Client: My target is a DUF992 domain-containing protein from unclassified Acidobacteriota. Where does the 68-residue minibinder sit on it?

Target: MTRFASLLVLGLSLLPRAAAAQEPSPLRRPETMNLSGPRIGITFLSDGVVRTLRGEHDVEVDSFVSQFGWQKEKRFLSSENGATAITEWILLVGGIDQGAFLPSVSWLVRFRTAKGIEFAVGPNLTPAGSAMAVAAGMTLRVGNLNVPVNLAVVPSKSGVRVSLLAGFNARR

Starting binder: DINEANFEFASFAFKILRELMLGLVKDYAKPVDPDDEEGIKEVEENYKAVESIYLFFLSFFKHFYLDN

Predicted structure:
Amino acid sequence: MTRFASLLVLGLSLLPRAAAAQEPSPLRRPETMNLSGPRIGITFLSDGVVRTLRGEHDVEVDSFVSQFGWQKEKRFLSSENGATAITEWILLVGGIDQGAFLPSVSWLVRFRTAKGIEFAVGPNLTPAGSAMAVAAGMTLRVGNLNVPVNLAVVPSKSGVRVSLLAGFNARR
Amino acid sequence: DINEANFEFASFAFKILRELMLGLVKDYAKPVDPDDEEGIKEVEENYKAVESIYLFFLSFFKHFYLDN
């Protein structure tokens, strides 16, 4: 089993257990959000990442790559002031517009304030390399939609990746 | 060393996240009556969950940045 496949299987096998082990607190809380839903974005690939994709996977992409996919999240801690901790899984596919197929799987733990400011850390697995992702962002309210916007940095051995991701979720 | 710098960056970011999560557990524990055995047990499980996530992520940090 390749090293990438082994890490992916390990990461995926542990995600359901972490999510299932924690339930939301029923105590008095401001409205809690579930921001599961589509994600779309653009990712900058440093030169080392581009060379790795070309050399090891026969993939030619520009330094800037579009991505789209889905985020599934579950709250597992909350406080009276409305801050929450969340586990999440993000599946993305990048490079389709350039004729490439670049899957990305992330499992993050996220802190979200009542005002929607967010900070997350967790493993990210891609053909271009694996690393811990660090993300920060905020959730914008546009009419009846929540629009989470995050900037993520993934400092891998092949080089850094930087992503700007946005999503949307109807308020409930 | 670039790999060491990457490890330090990711570790520092996660330590910050861990402290934020522990703050949430402390906030949840404040109103729990010391005689409420179910509430005390839930607080303990929340601390264990945060620690388990930390230890699990630490193994990824070591594998991604310190293994050859």
């Amino acid at each position: 089993m390749t090293r990438f496949a082994s890490l992916l299987v390990l990461g995926l096998s542990l995600l359901p257990r972490a999510a299932a082990a924690q339930e939301p607190s029923p105590l008095r809380r401001p409205e809690t959000m579930n921001l599961s839903g589509p994600r779309i974005g653009i990712t900058f690939l440093s030169d080392g990442v581009v060379r790795t994709l070309r050399g090891e996977h026969d993939v030619e992409v520009d330094s800037f790559v579009s991505q789209f996919g889905w985020q599934k999240e579950k709250r597992f801690l909350s406080s009276e002031n409305g801050a929450t901790a969340i586990t999440e899984w993000i599946l993305l596919v990048g490079g389709i517009d350039q004729g490439a197929f670049l899957p990305s799987v992330s499992w993050l733990v996220r802190f979200r304030t009542a005002k929607g400011i967010e900070f997350a850390v967790g493993p990210n697995l891609t053909p271009a390399g694996s690393a811990m992702a660090v993300a920060a962002g905020m959730t914008l309210r546009v009419g009846n939609l929540n629009v989470p916007v995050n900037l993520a940095v993934v400092p891998s051995k092949s080089g850094v990746r930087v992503s700007l991701l946005a999503g949307f979720n109807a308020r409930r | 060393d670039i790999n060491e710098a990457n490890f330090e960056f990711a570790s520092f970011a996660f330590k910050i996240l861990r402290e934020l999560m522990l703050g949430l557990v402390k906030d949840y524990a404040k109103p729990v009556d010391p005689d409420d055995e179910e509430g005390i047990k839930e607080v303990e499980e929340n601390y264990k969950a945060v620690e388990s996530i930390y230890l699990f992520f630490l193994s990824f940090f070591k594998h991604f940045y310190l293994d050859n």

Consultant: Its two helices lie across a largely hydrophobic face of the target's beta strands. All structures and outcomes here are computed, not measured.

Client: What does N6L do, where the binder's first helix meets target P155?

Consultant: This design is predicted to bind more weakly. It has no reliable pose, though the spot may prefer a polar side chain.

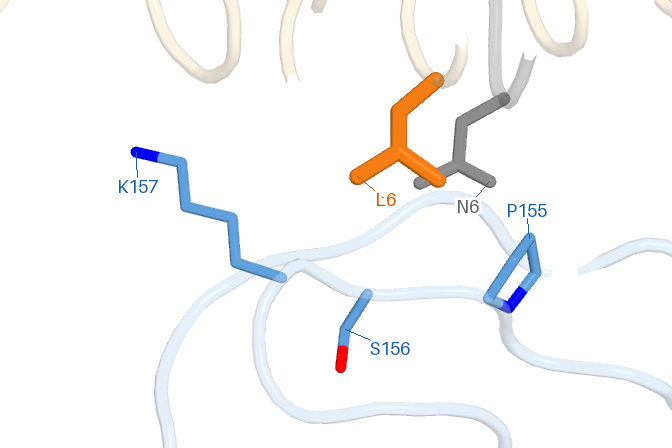
N6L, with the old side chain gray, the new one orange, and target P155, S156 and K157 blue. Here and below, any dashes link polar atoms that lie close in one sampled model; a bond that most other predictions lack is treated as absent in the text.

Client: And N46D, on the second helix against target L77?

Consultant: Weaker binding is predicted, with the binder's placement uncertain. Aspartate keeps the size, but its charge may be costly beside leucine.

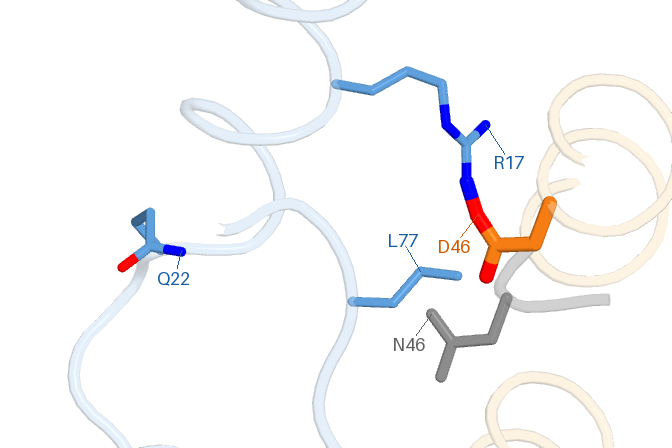
N46D with target R17, Q22 and L77.

Client: What about I16V, L20Y and V25E together? The originals touch target F119, F111 and L77, respectively.

Consultant: The combination is expected to bind more weakly. No clear pose emerges, and no single replacement can be blamed.

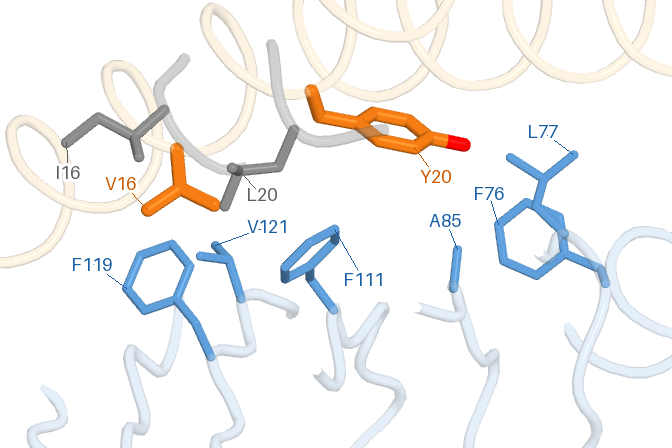
L20Y and I16V laid onto the earlier pose, with target F111 and F119.

Client: Binder Y65 touches target A131 and M132 and hydrogen-bonds to the backbone of M132 and P155. How does Y65F fare?

Consultant: It is predicted to bind more weakly. The pose is unresolved, but phenylalanine lacks the hydroxyl that probably anchors this end.

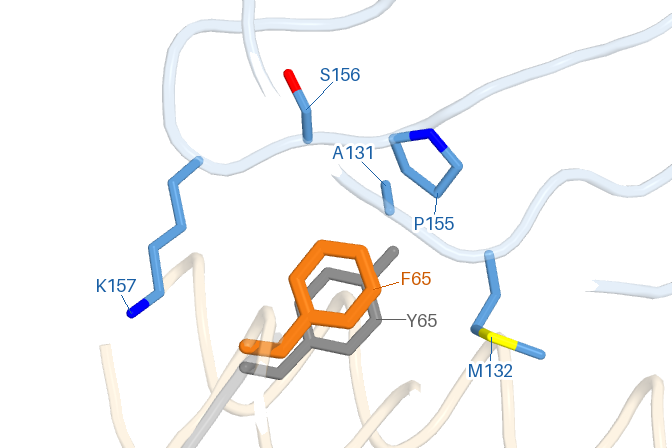
Y65F laid onto the earlier pose, with target A131, M132 and P155.

Client: And D67W, at a loop residue that grazes target K157?

Consultant: Predicted binding weakens. Without a dependable pose, the contacts cannot say why.

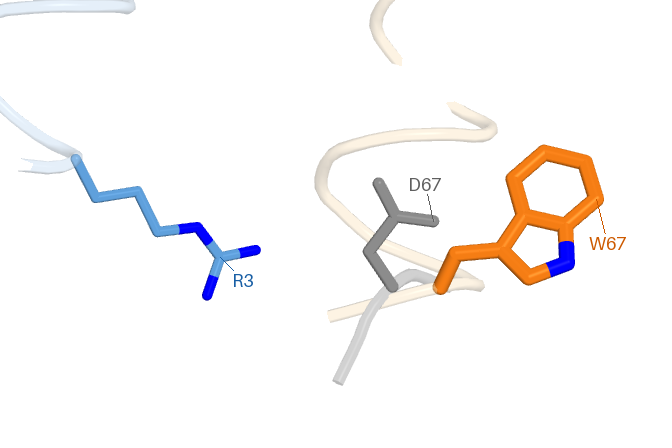
D67W laid onto the earlier pose, with target R3.

Client: Take N6V, Y28K and F64L. Binder N6 meets target P155, Y28 meets target L27, and F64 spans target P123, L125 and S130 through M132.

Consultant: This design is modelled to bind more weakly and cannot be placed with confidence. Shrinking the broadly packed F64 might contribute, but its effect isn't isolated.

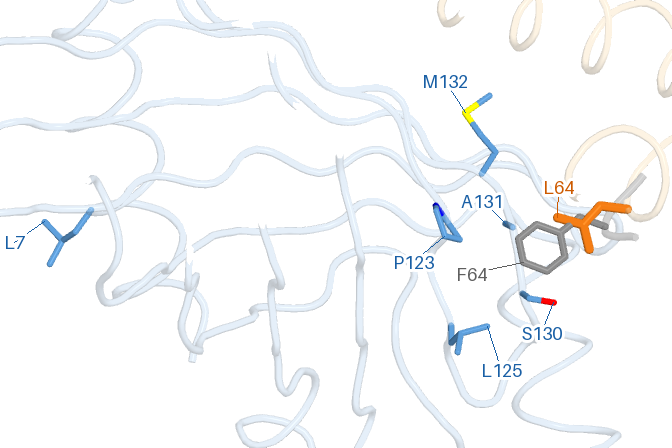
F64L with target P123, L125, S130, A131 and M132.

Client: What about Y28Q alone, replacing that ring against target L27?

Consultant: It is predicted to bind more tightly and becomes the parent sequence, the basis for further comparison. Glutamine trades the packing for a hydrogen bond to target S78's backbone, which likely suits this edge of the site.

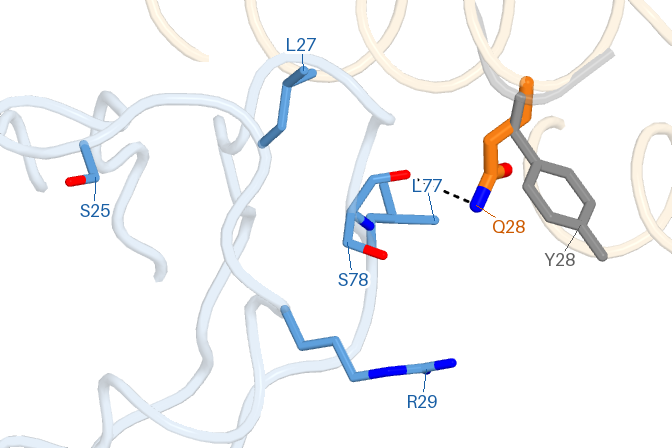
Y28Q with target L27, L77 and S78.

Client: And V25F, where the valine rests on target L77?

Consultant: Much weaker binding is predicted. No trustworthy pose remains; the ring may be too bulky here.

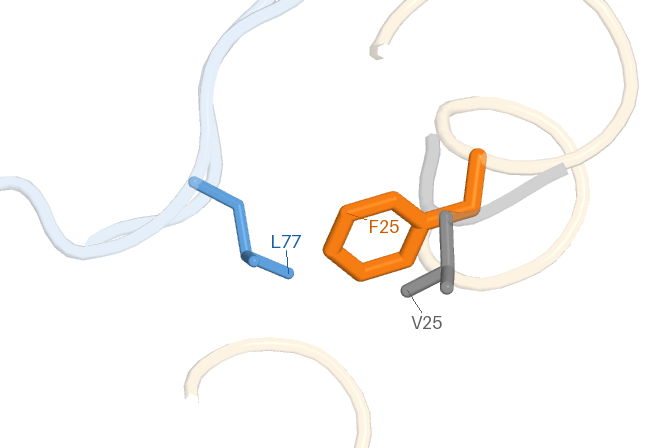
V25F with target L77.

Client: Binder F60, on the second helix, lies against target P123. What does F60L do?

Consultant: The design is expected to bind more tightly, so L60 stays. Leucine still meets P123, though binder F57 loses target M132 and binder F64 loses target L125. A smaller residue may seat more easily, but the contacts don't explain the gain.

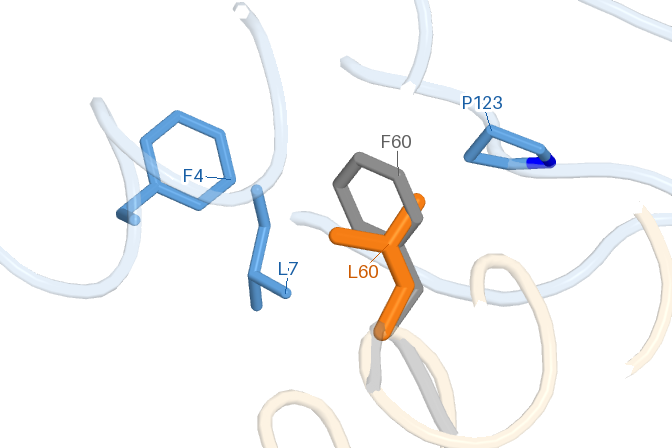
F60L with target F4, L7 and P123, the old binder laid onto the new pose.

Client: How about F9Y, in the first helix against target M132, V134 and P155?

Consultant: That is predicted to bind more weakly. Tyrosine only brushes M132, suggesting that its hydroxyl fits poorly in this nonpolar patch.

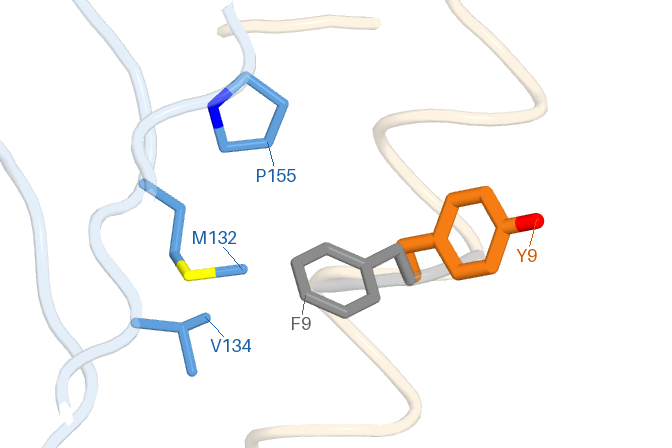
F9Y with target M132, V134 and P155.

Client: And L24I? The leucine sits among target L77, A83, T84, A85 and F111.

Consultant: Predicted binding tightens, and I24 joins the parent sequence. It keeps those partners and adds target S78, while binder Q28 regains its hydrogen bond to that residue's backbone. Branching nearer the main chain may fit this surface better.

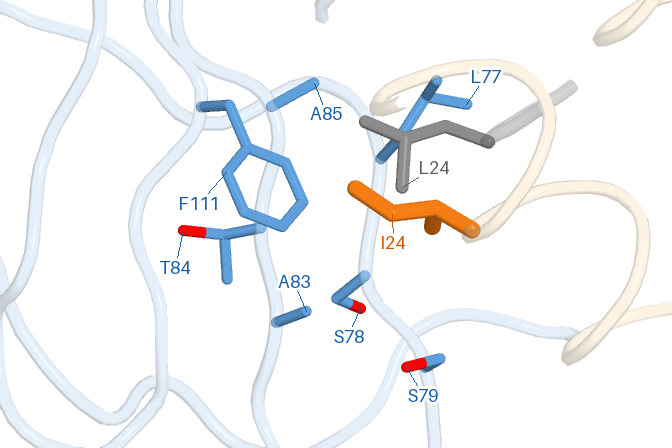
L24I with target L77, S78, A83, T84, A85 and F111.

Client: Consider L20S, V25S and V32K. Binder L20 touches target F111, V25 touches target L77, and the loop residue V32 skims target L27.

Consultant: Together they are predicted to make binding far weaker. S20 still reaches F111, but S25 and K32 hold no lasting contact. Binder D27 gains target S79 and a hydrogen bond to target E80's backbone, apparently too little to offset the lost hydrophobic surface. The individual effects can't be separated.

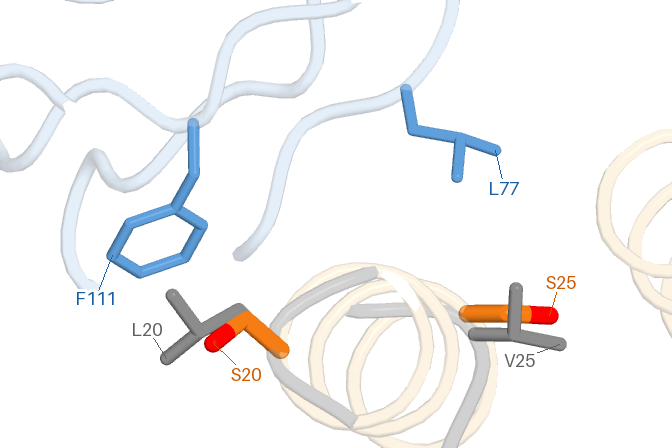
L20S and V25S with target L77 and F111, the old binder laid onto the new pose.

Client: What of F64Y? That ring now contacts target P123, S130 and A131.

Consultant: It is predicted to bind much more weakly. Y64 makes hydrogen bonds with target S130 and K157 but leaves P123, and the binder shifts. Binder N3, V25 and Y65 lose target K157, L77 and A131, respectively. Accommodating the hydroxyl seems to cost packing at both ends of the interface.

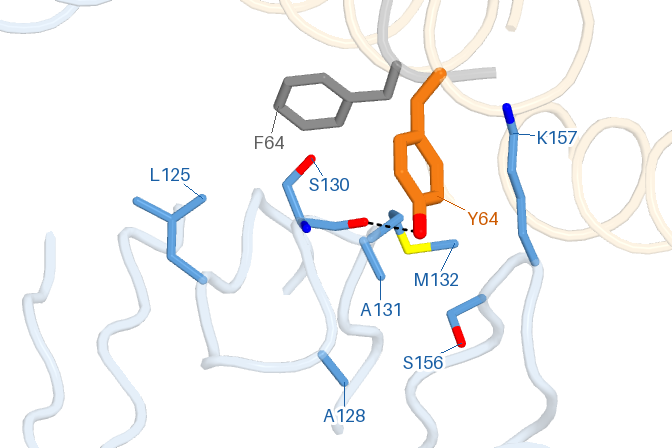
F64Y with target S130, A131 and K157.

Client: And L20E, at the leucine touching target F111?

Consultant: The prediction is weaker binding. Glutamate keeps that contact; binder L17 gains target R110, while binder F61 loses target G122. A carboxylate is probably a poor partner for F111's nonpolar ring.

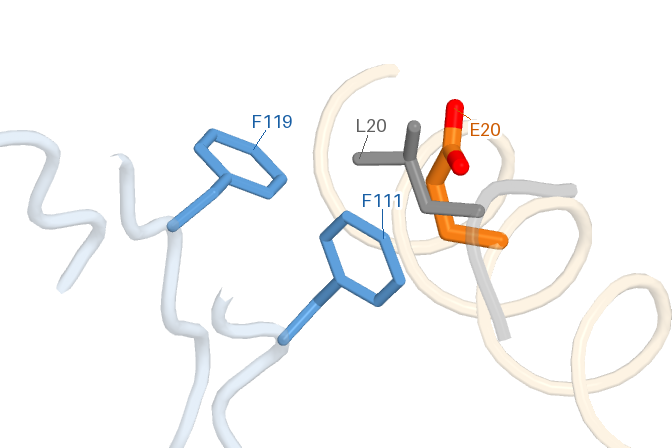
L20E with target F111 and F119.

Client: Binder F61 covers target V121, G122, P123 and M132. What happens with F61A?

Consultant: This design is predicted to bind more tightly and is carried forward. Alanine scarcely reaches M132, but the first helix repacks: binder F9, F14 and L20 gain target V153, M132 and F119, respectively, while F9 loses M132 and binder L17 loses target F111. Removing the ring may let that helix settle better.

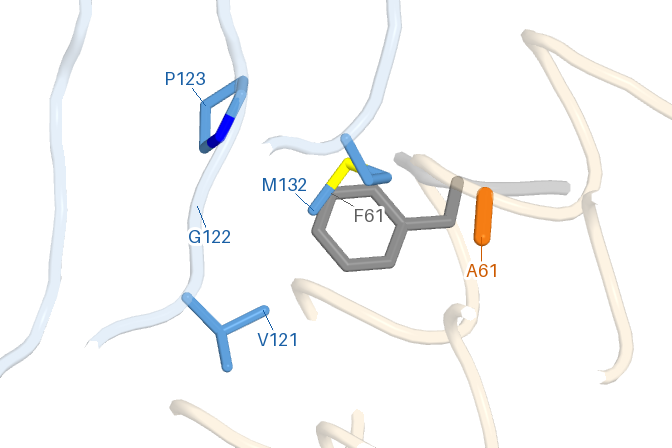
F61A with target V121, G122, P123 and M132.

Client: How about V50M, where the second helix lightly touches target L77?

Consultant: It is expected to bind more weakly. Methionine finds no stable partner, although binder I24 and D27 pick up target S79. The contacts leave the cause unclear.

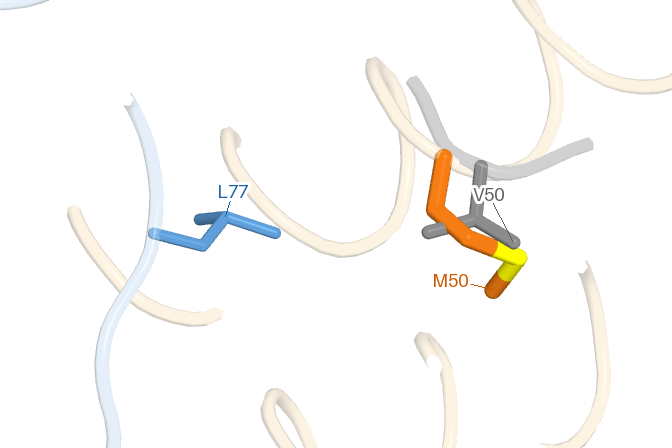
V50M with target L77.

Client: And F14L, A49K and F57V? Binder F14 meets target V121 and M132, A49 has no regular partner, and F57 covers target W107, V109, V121 through P123, and M132.

Consultant: Tighter binding is predicted, and all three are kept. Binder L14 retains V121, K49 reaches target F76, and V57 only skims its patch. Binder L17 gains target R110 and F111, and binder A61 settles against M132. Less bulk may allow closer packing nearby, but no one replacement can take the credit.

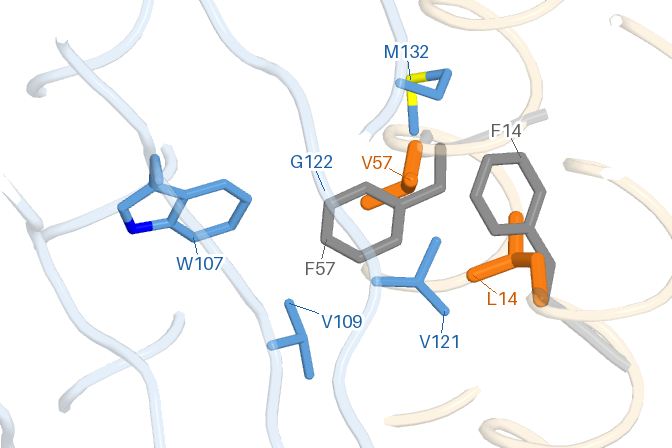
F57V and F14L with target W107, V109, V121 and M132, the old binder laid onto the new pose.

Client: Which design comes out best overall?

Consultant: That one, carrying F14L, L24I, Y28Q, A49K, F57V, F60L and F61A. It is predicted to bind far more tightly than the start.

Its sequence: DINEANFEFASFALKILRELMLGIVKDQAKPVDPDDEEGIKEVEENYKKVESIYLFVLSLAKHFYLDN

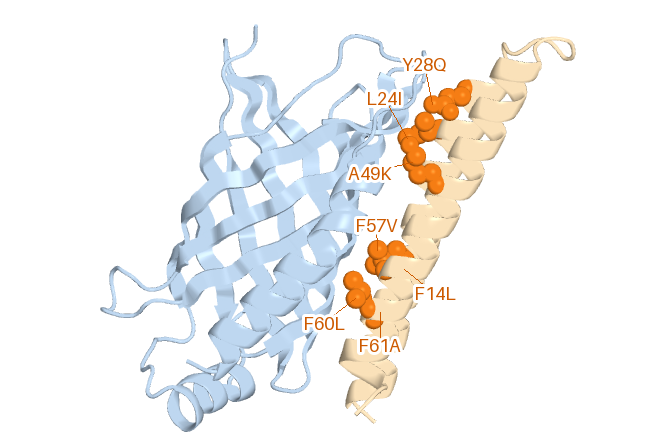
The final complex, with the target pale blue, the binder pale orange, and side chains that differ from the start as orange spheres.

Client: So what does this target want from a binder?

Consultant: The predictions favor a hydrophobic stripe along the first helix: F9 against target V134, V153 and P155, L17 and L20 against target F111 and F119, and I24 beside target L77 and A85. On the second helix, they favor phenylalanine at 64 for packing and tyrosine at 65 for hydrogen bonds to the target's backbone. Neutral amides suit the edges, where binder N6, Q28 and N46 hydrogen-bond to target S156, S78 and S25.

More aromatic bulk is not automatically better. The predictions prefer leucine at binder position 60 and alanine at 61, with smaller residues at 14 and 57 supported only together and alongside K49. They argue against adding a hydroxyl to binder F9 or F64, removing it from Y65, placing a negative charge at 20 or 46, or putting a large ring in place of V25.